# Reading the interface of a VapC minibinder

The starting design is an 85-residue minibinder set against VapC, a bacterial tRNA(fMet)-specific endonuclease. All structures and outcomes here come from model predictions, and none from experiment.

Target sequence: MILCDTNIFIEQYKGNLIIVDELKQIEAKNIAVSSITSAELYFGARNKVELLLIQRHLASLTQIPLNESISRLFCS

Starting design: MSKLSEEIFKQLSEQGVDASNLGDAKDKDYKGALMAYAFALASGAKILSLDSYEKSKSPNSRIFPFKVKIGDKIKNMRYWHYFRQ

The binder's third strand pairs with the target backbone at Met1, Leu3 and Asp5, and its Trp80 lies among mostly nonpolar target side chains. The binder's first and third helices rest against a second surface, including target Ile70, Leu73 and Phe74.

Every edit is to the binder, and each variant is compared with the working design, initially the starting one.

## 1. Glu7 to Asp, Arg84 to His

Does this variant bind more strongly, more weakly or about the same?

Prediction: About the same, so neither edit is kept. In the first helix, the shorter Asp7 loses Glu7's contact with target Leu73, while loop residue 84 grazes target Asn7 either way. Binder Gln11 lets go of target Ser69 and Ile70, but binder Leu41 picks up Ile70, perhaps compensating.

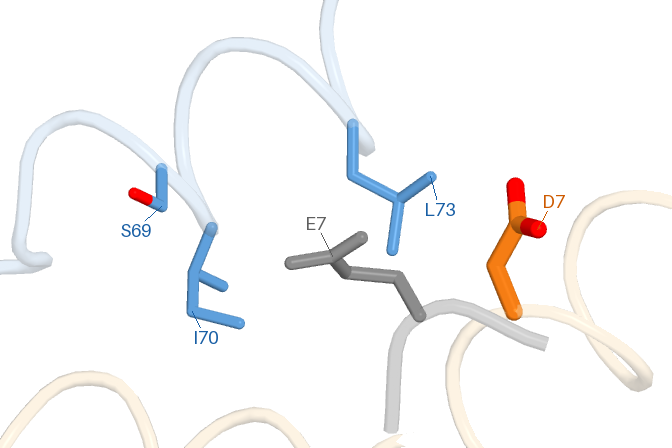
Glu7 to Asp near target Ser69, Ile70 and Leu73, with the old side chain gray, the new one orange and target residues blue. Dashes in these pictures mark polar contacts in a single prediction; the discussion ignores those that don't recur across predictions.

## 2. Leu4 to Phe, Lys57 to Ser

Do these edits loosen or tighten the binder's grip?

Prediction: Neither, and the working design stays. In the first helix, Phe4 meets target Leu73 and Phe74 as leucine did, so this greasy patch seems to accept either. Loop residue 57 trades lysine's packing against target Glu22 for hydrogen bonds to it, while binder Gln11 loses its bond to target Ser69.

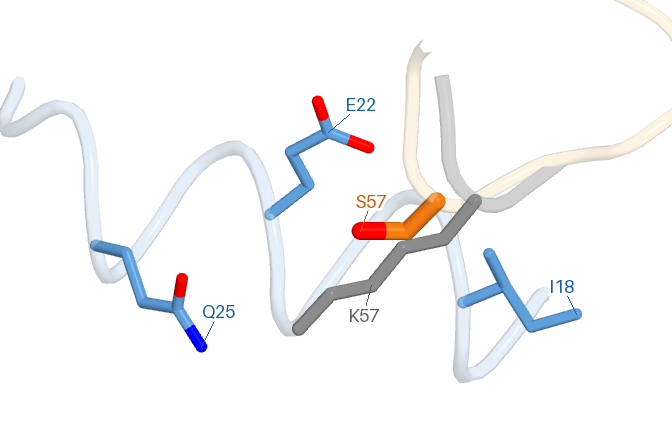
Lys57 to Ser beside target Ile18, Glu22 and Gln25.

## 3. Ile8 to Val, Ser58 to Asp

True or false: these edits favor binding.

Prediction: True, and both are carried forward. Position 8, in the first helix, has no lasting target contact either way. Loop residue Ser58 only skims target Ile18, Ile19 and Glu22, whereas Asp58 settles against both isoleucines and hydrogen-bonds to target Asn16, whose amide suits a carboxylate. This plausibly explains the gain, though the edits are not separated. Binder Gln11 loses its bond to target Ser69, and binder Trp80 its contact with target Ile26.

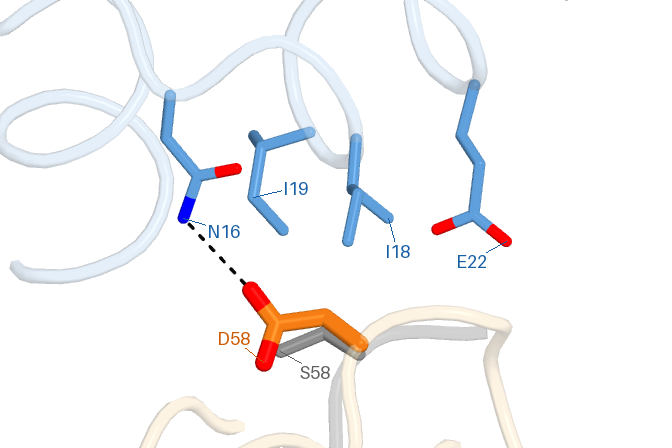
Ser58 to Asp among target Asn16, Ile18, Ile19 and Glu22.

## 4. Gly44 to Leu, Tyr82 to His

Would you expect these edits to destabilise the complex?

Prediction: Yes, it is likely destabilised, and both are dropped. The variant cannot be placed reliably, so its contacts are unknown. Tyr82, on the third strand, lies against target Asn7, Ile8, Glu11 and Ile19, which a smaller, more polar histidine may cover poorly. Gly44 has no lasting target contact, but leucine there could strain its loop.

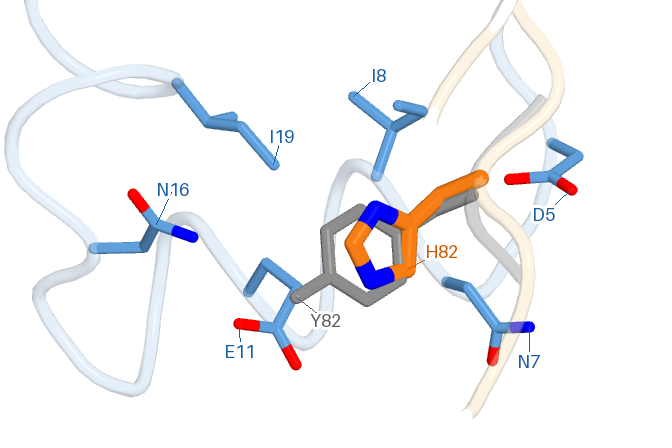
Tyr82 to His near target Asn7, Ile8, Glu11 and Ile19.

## 5. Ile63 to Met, Arg84 to Phe

Does this pair strengthen or weaken the complex?

Prediction: It does neither, and is not kept. Met63, on the second strand, preserves isoleucine's nonpolar contact with target Ile2, and Phe84 leans on target Asn7 as arginine did. Binder Lys57 loses a backbone hydrogen bond to target Glu22 at no evident cost.

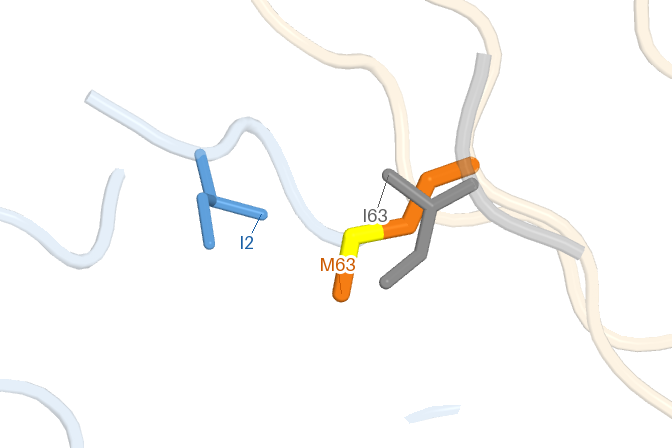
Ile63 to Met next to target Ile2.

## 6. Asp58 to Asn, Trp80 to Arg

Which fits this variant: stronger binder, weaker binder or no change?

Prediction: A much weaker binder, with no dependable placement, so it is discarded. Trp80 nestles among target Ile2, Cys4, Ile8, Ile19, Glu22 and Leu23. Arginine would put a charge into this largely hydrophobic pocket and remove the broad ring, the likeliest cause. Asn58 may also contribute by altering the link to target Asn16.

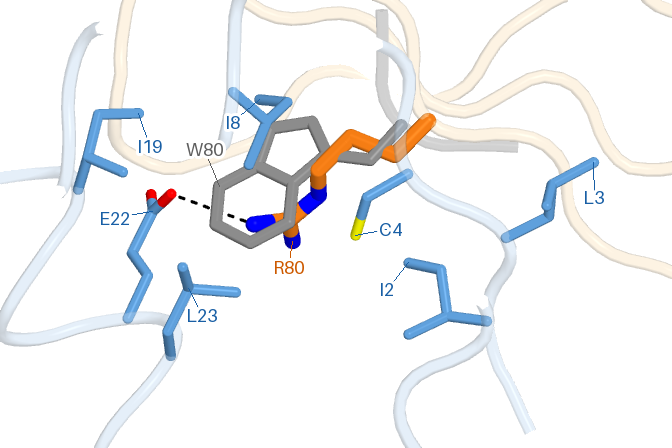
Trp80 to Arg amid target Ile2, Cys4, Ile8, Ile19, Glu22 and Leu23.

## 7. Ala36 to Gly, Ser43 to Ala

Is the grip tighter or looser after these edits?

Prediction: Tighter, and both join the working design. Both sit in the third helix, where position 36 stays clear of the target. Ser43 brushes target Leu66, and Ala43 brushes Ile64 and Pro65 too; losing the hydroxyl may suit these nonpolar neighbours. Binder Arg84 also gains a salt bridge to target Glu11, though it nears the like-charged target Lys14, and binder Tyr82 leaves target Ile19. Neither edit can be credited alone.

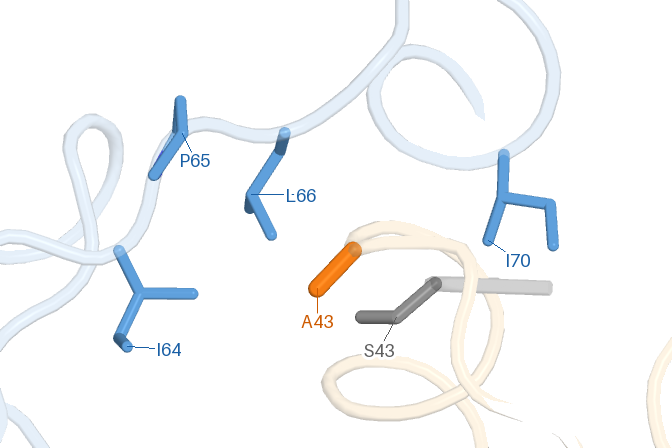
Ser43 to Ala near target Ile64, Pro65, Leu66 and Ile70.

## 8. Tyr79 to Thr

True or false: this edit favors binding.

Prediction: False; it disfavors binding, and tyrosine stays. On the third strand, Tyr79 spans target Leu3 and Asp5, but threonine reaches only Leu3. Binder Leu4 also loses target Leu73, and binder Ala42 a hydrogen bond to target Asn67. New contacts from binder Met77 and Tyr82 apparently cannot make up for this, suggesting that the ring's reach matters.

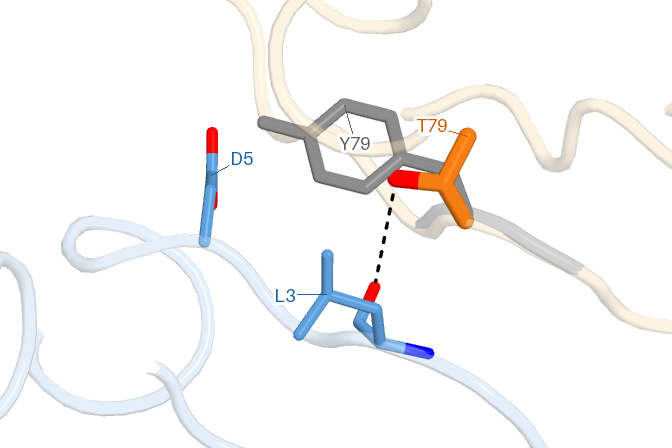
Tyr79 to Thr beside target Leu3 and Asp5.

## 9. Trp80 to Lys, Arg84 to Ser

Are these edits likely to destabilise the complex?

Prediction: Yes, severely, and neither is kept. No trustworthy arrangement of the complex emerges. Serine is too short and uncharged to replace Arg84's salt bridge to target Glu11, and lysine again offers a flexible, charged chain to the tryptophan's pocket. Both variants lacking Trp80 fare very badly, which implicates it, although each carries another edit.

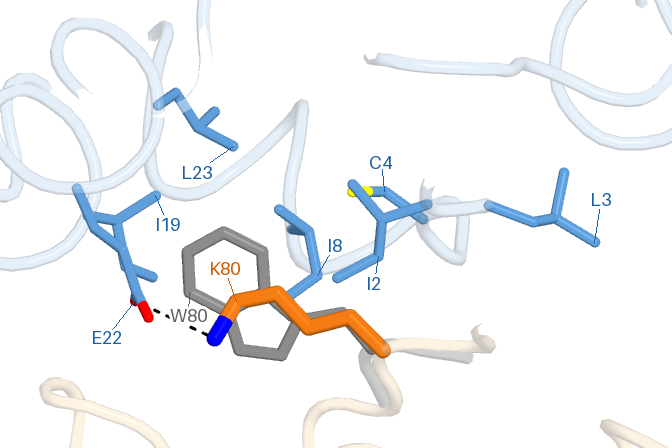
Trp80 to Lys amid target Ile2, Cys4, Ile8, Ile19, Glu22 and Leu23.

## 10. Ser13 to Lys

Does this edit strengthen or weaken the complex?

Prediction: Neither, so serine remains. This first-helix position makes no lasting target contact with either side chain, and the added charge presumably finds no partner.

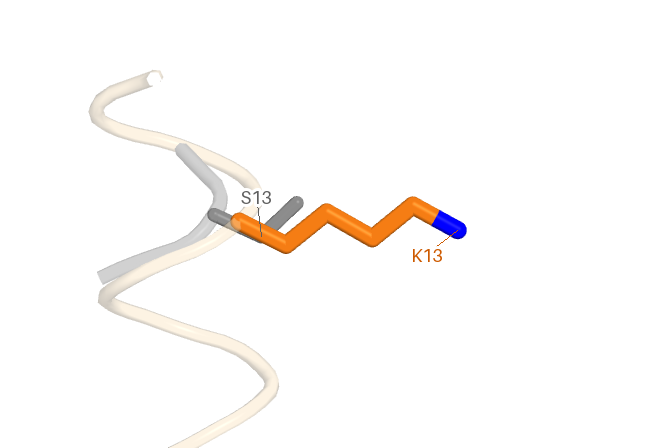
Ser13 to Lys, with no target residue near enough to draw.

## 11. Phe39 to Ile

Is the result a stronger binder, a weaker one or unchanged?

Prediction: A much stronger binder, which becomes the working design. From the third helix, Phe39 touches target Leu3, Ser34, Ile36, Leu66 and Phe74. Isoleucine gives up Ile36 and Leu66, yet binder Leu4 now reaches target Ile70 and binder Met35 reaches target Phe74. Binder Ala42 gains backbone pairing with target Glu68, while losing Ile70 and a bond to Asn67. The smaller side chain, still hydrophobic, may let the helices seat better.

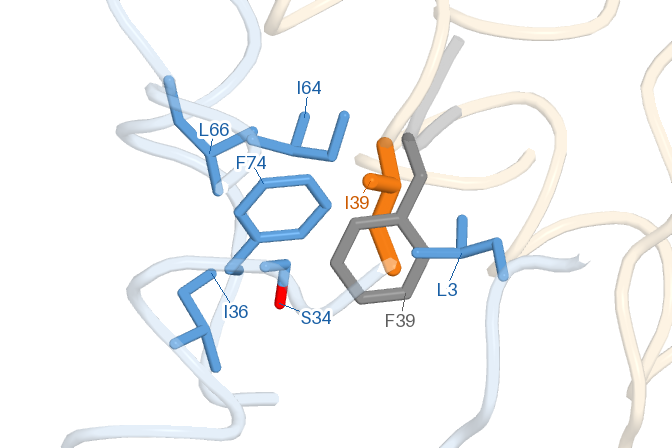
Phe39 to Ile among target Leu3, Ser34, Ile36, Leu66 and Phe74.

## 12. Ser2 to Leu

Does this edit loosen or tighten the grip?

Prediction: It loosens it, and is dropped. Neither residue holds the target from this loop at the chain's start, so direct contacts do not explain the result. Elsewhere, binder Leu4 leaves target Ile70, and binder Ala42 exchanges target Glu68 and Ser71 for Asn67 and Ile70, partly reversing the preceding shift.

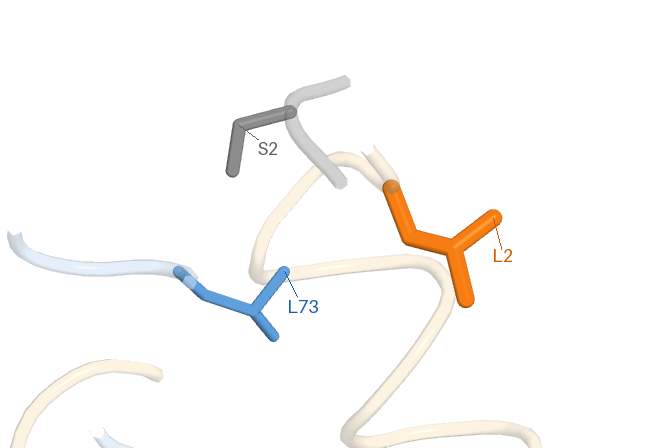
Ser2 to Leu near target Leu73, with the old binder overlaid on the new pose.

## 13. Ile70 to Lys, Lys75 to Gln

True or false: these edits favor binding.

Prediction: True, and both are carried forward. The binder's own position 70, on the second strand, stays off the target. On the third strand, Gln75 just reaches target Met1, where lysine had no lasting contact. So faint a touch leaves the gain largely unexplained.

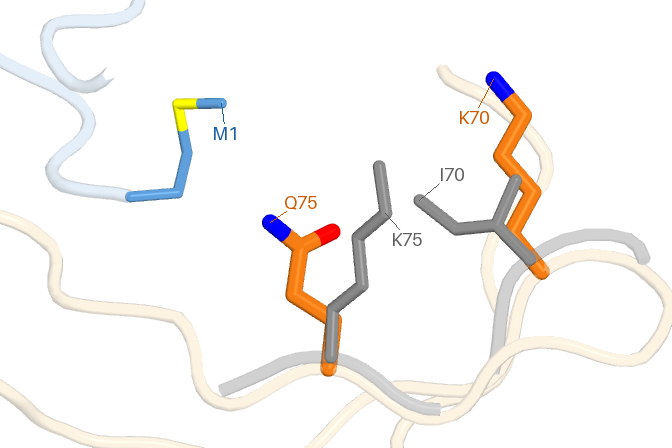
Lys75 to Gln and Ile70 to Lys, with target Met1 drawn.

## 14. Leu4 to Ala, Arg78 to Ser

Would you expect this pair to destabilise the complex?

Prediction: Yes, greatly, so it is discarded. Ser78 keeps arginine's backbone pairing with target Met1 and Leu3 and its contact with Ile2. Leu4, however, covers target Ile70, Leu73 and Phe74, while alanine merely grazes Leu73. Binder Glu7 and Leu41 also lose target Ile70, and binder Ala42 trades target Glu68 for it. Lost hydrophobic bulk at position 4 is the likelier cause, consistent with phenylalanine being tolerated earlier.

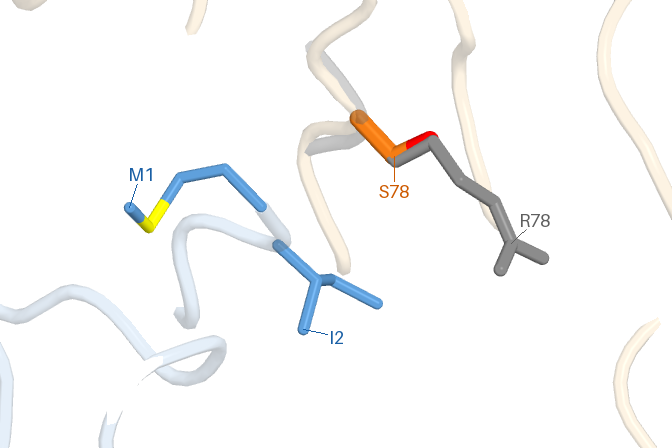
Arg78 to Ser beside target Met1 and Ile2.

## 15. Glu7 to Asp, Ala43 to Thr

Do these edits strengthen or weaken the complex?

Prediction: They weaken it greatly, and neither is kept. Asp7 retains target Leu73 but loses Ile70, while Thr43 brushes only target Ile64, leaving Pro65 and Leu66. Binder Leu4 and Leu41 also lose target Ile70, and binder Ala42 again trades target Glu68 for it. Asp7 appears at no cost in the first variant, so either the branched threonine crowds the third helix or glutamate's length matters now that it reaches Ile70.

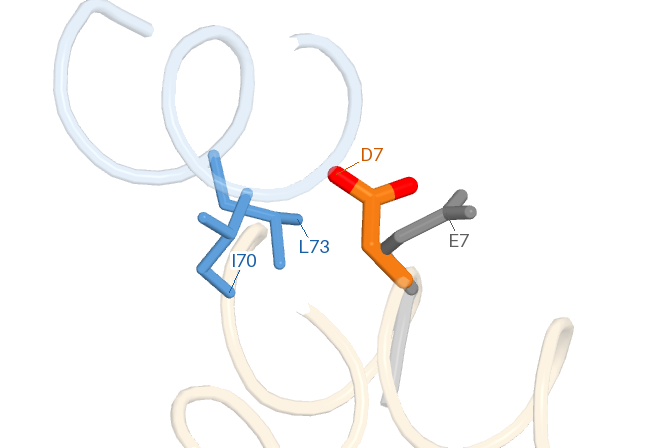
Glu7 to Asp near target Ile70 and Leu73.

## 16. Met35 to Gln

Is this variant a stronger binder, a weaker one or about the same?

Prediction: About the same, so methionine stays. In the third helix, Met35 rests against target Phe74, which the more polar glutamine only skims. Binder Ala42 also loses Phe74, while binder His81 gains packing against target Asp5. Position 35 seems peripheral.

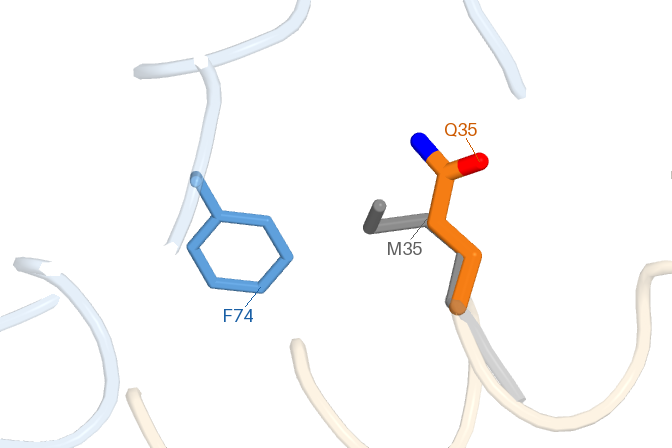
Met35 to Gln next to target Phe74.

## What this target wants

The best design overall is variant 13, predicted to bind far better than the start and with a confidently modelled interface. It carries Ile8 to Val, Ala36 to Gly, Phe39 to Ile, Ser43 to Ala, Ser58 to Asp, Ile70 to Lys and Lys75 to Gln.

Final design: MSKLSEEVFKQLSEQGVDASNLGDAKDKDYKGALMGYAIALAAGAKILSLDSYEKSKDPNSRIFPFKVKKGDKIQNMRYWHYFRQ

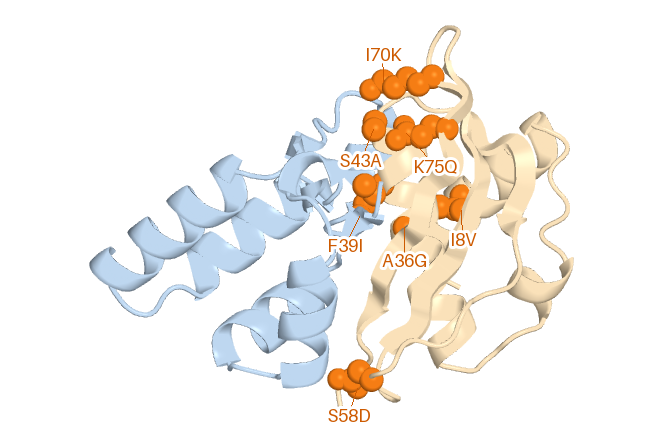
The whole final complex, with the target pale blue, the binder pale orange and side chains that differ from the start as orange spheres.

The predictions favor a binder strand paired with target Met1, Leu3 and Asp5 and bearing large aromatics: Tyr79 across Leu3 and Asp5, Trp80 in the hydrophobic pocket, and Tyr82 against target Asn7, Ile8 and Glu11. Nearby, binder Asp58 supplies a polar partner for target Asn16.

On the helical side, they favor a sizeable hydrophobic residue at binder position 4 and the reach of Glu7 over target Ile70 and Leu73. They prefer isoleucine to phenylalanine at binder position 39, and small alanines at 42 and 43 beside the target's loop, with Ala42 pairing to the backbone of Asn67 and Glu68.

They disfavor shrinking binder Tyr79 and placing leucine at position 2. From paired edits, and so less certainly, they also disfavor a positive charge at binder position 80, histidine at 82, alanine at 4 and threonine at 43.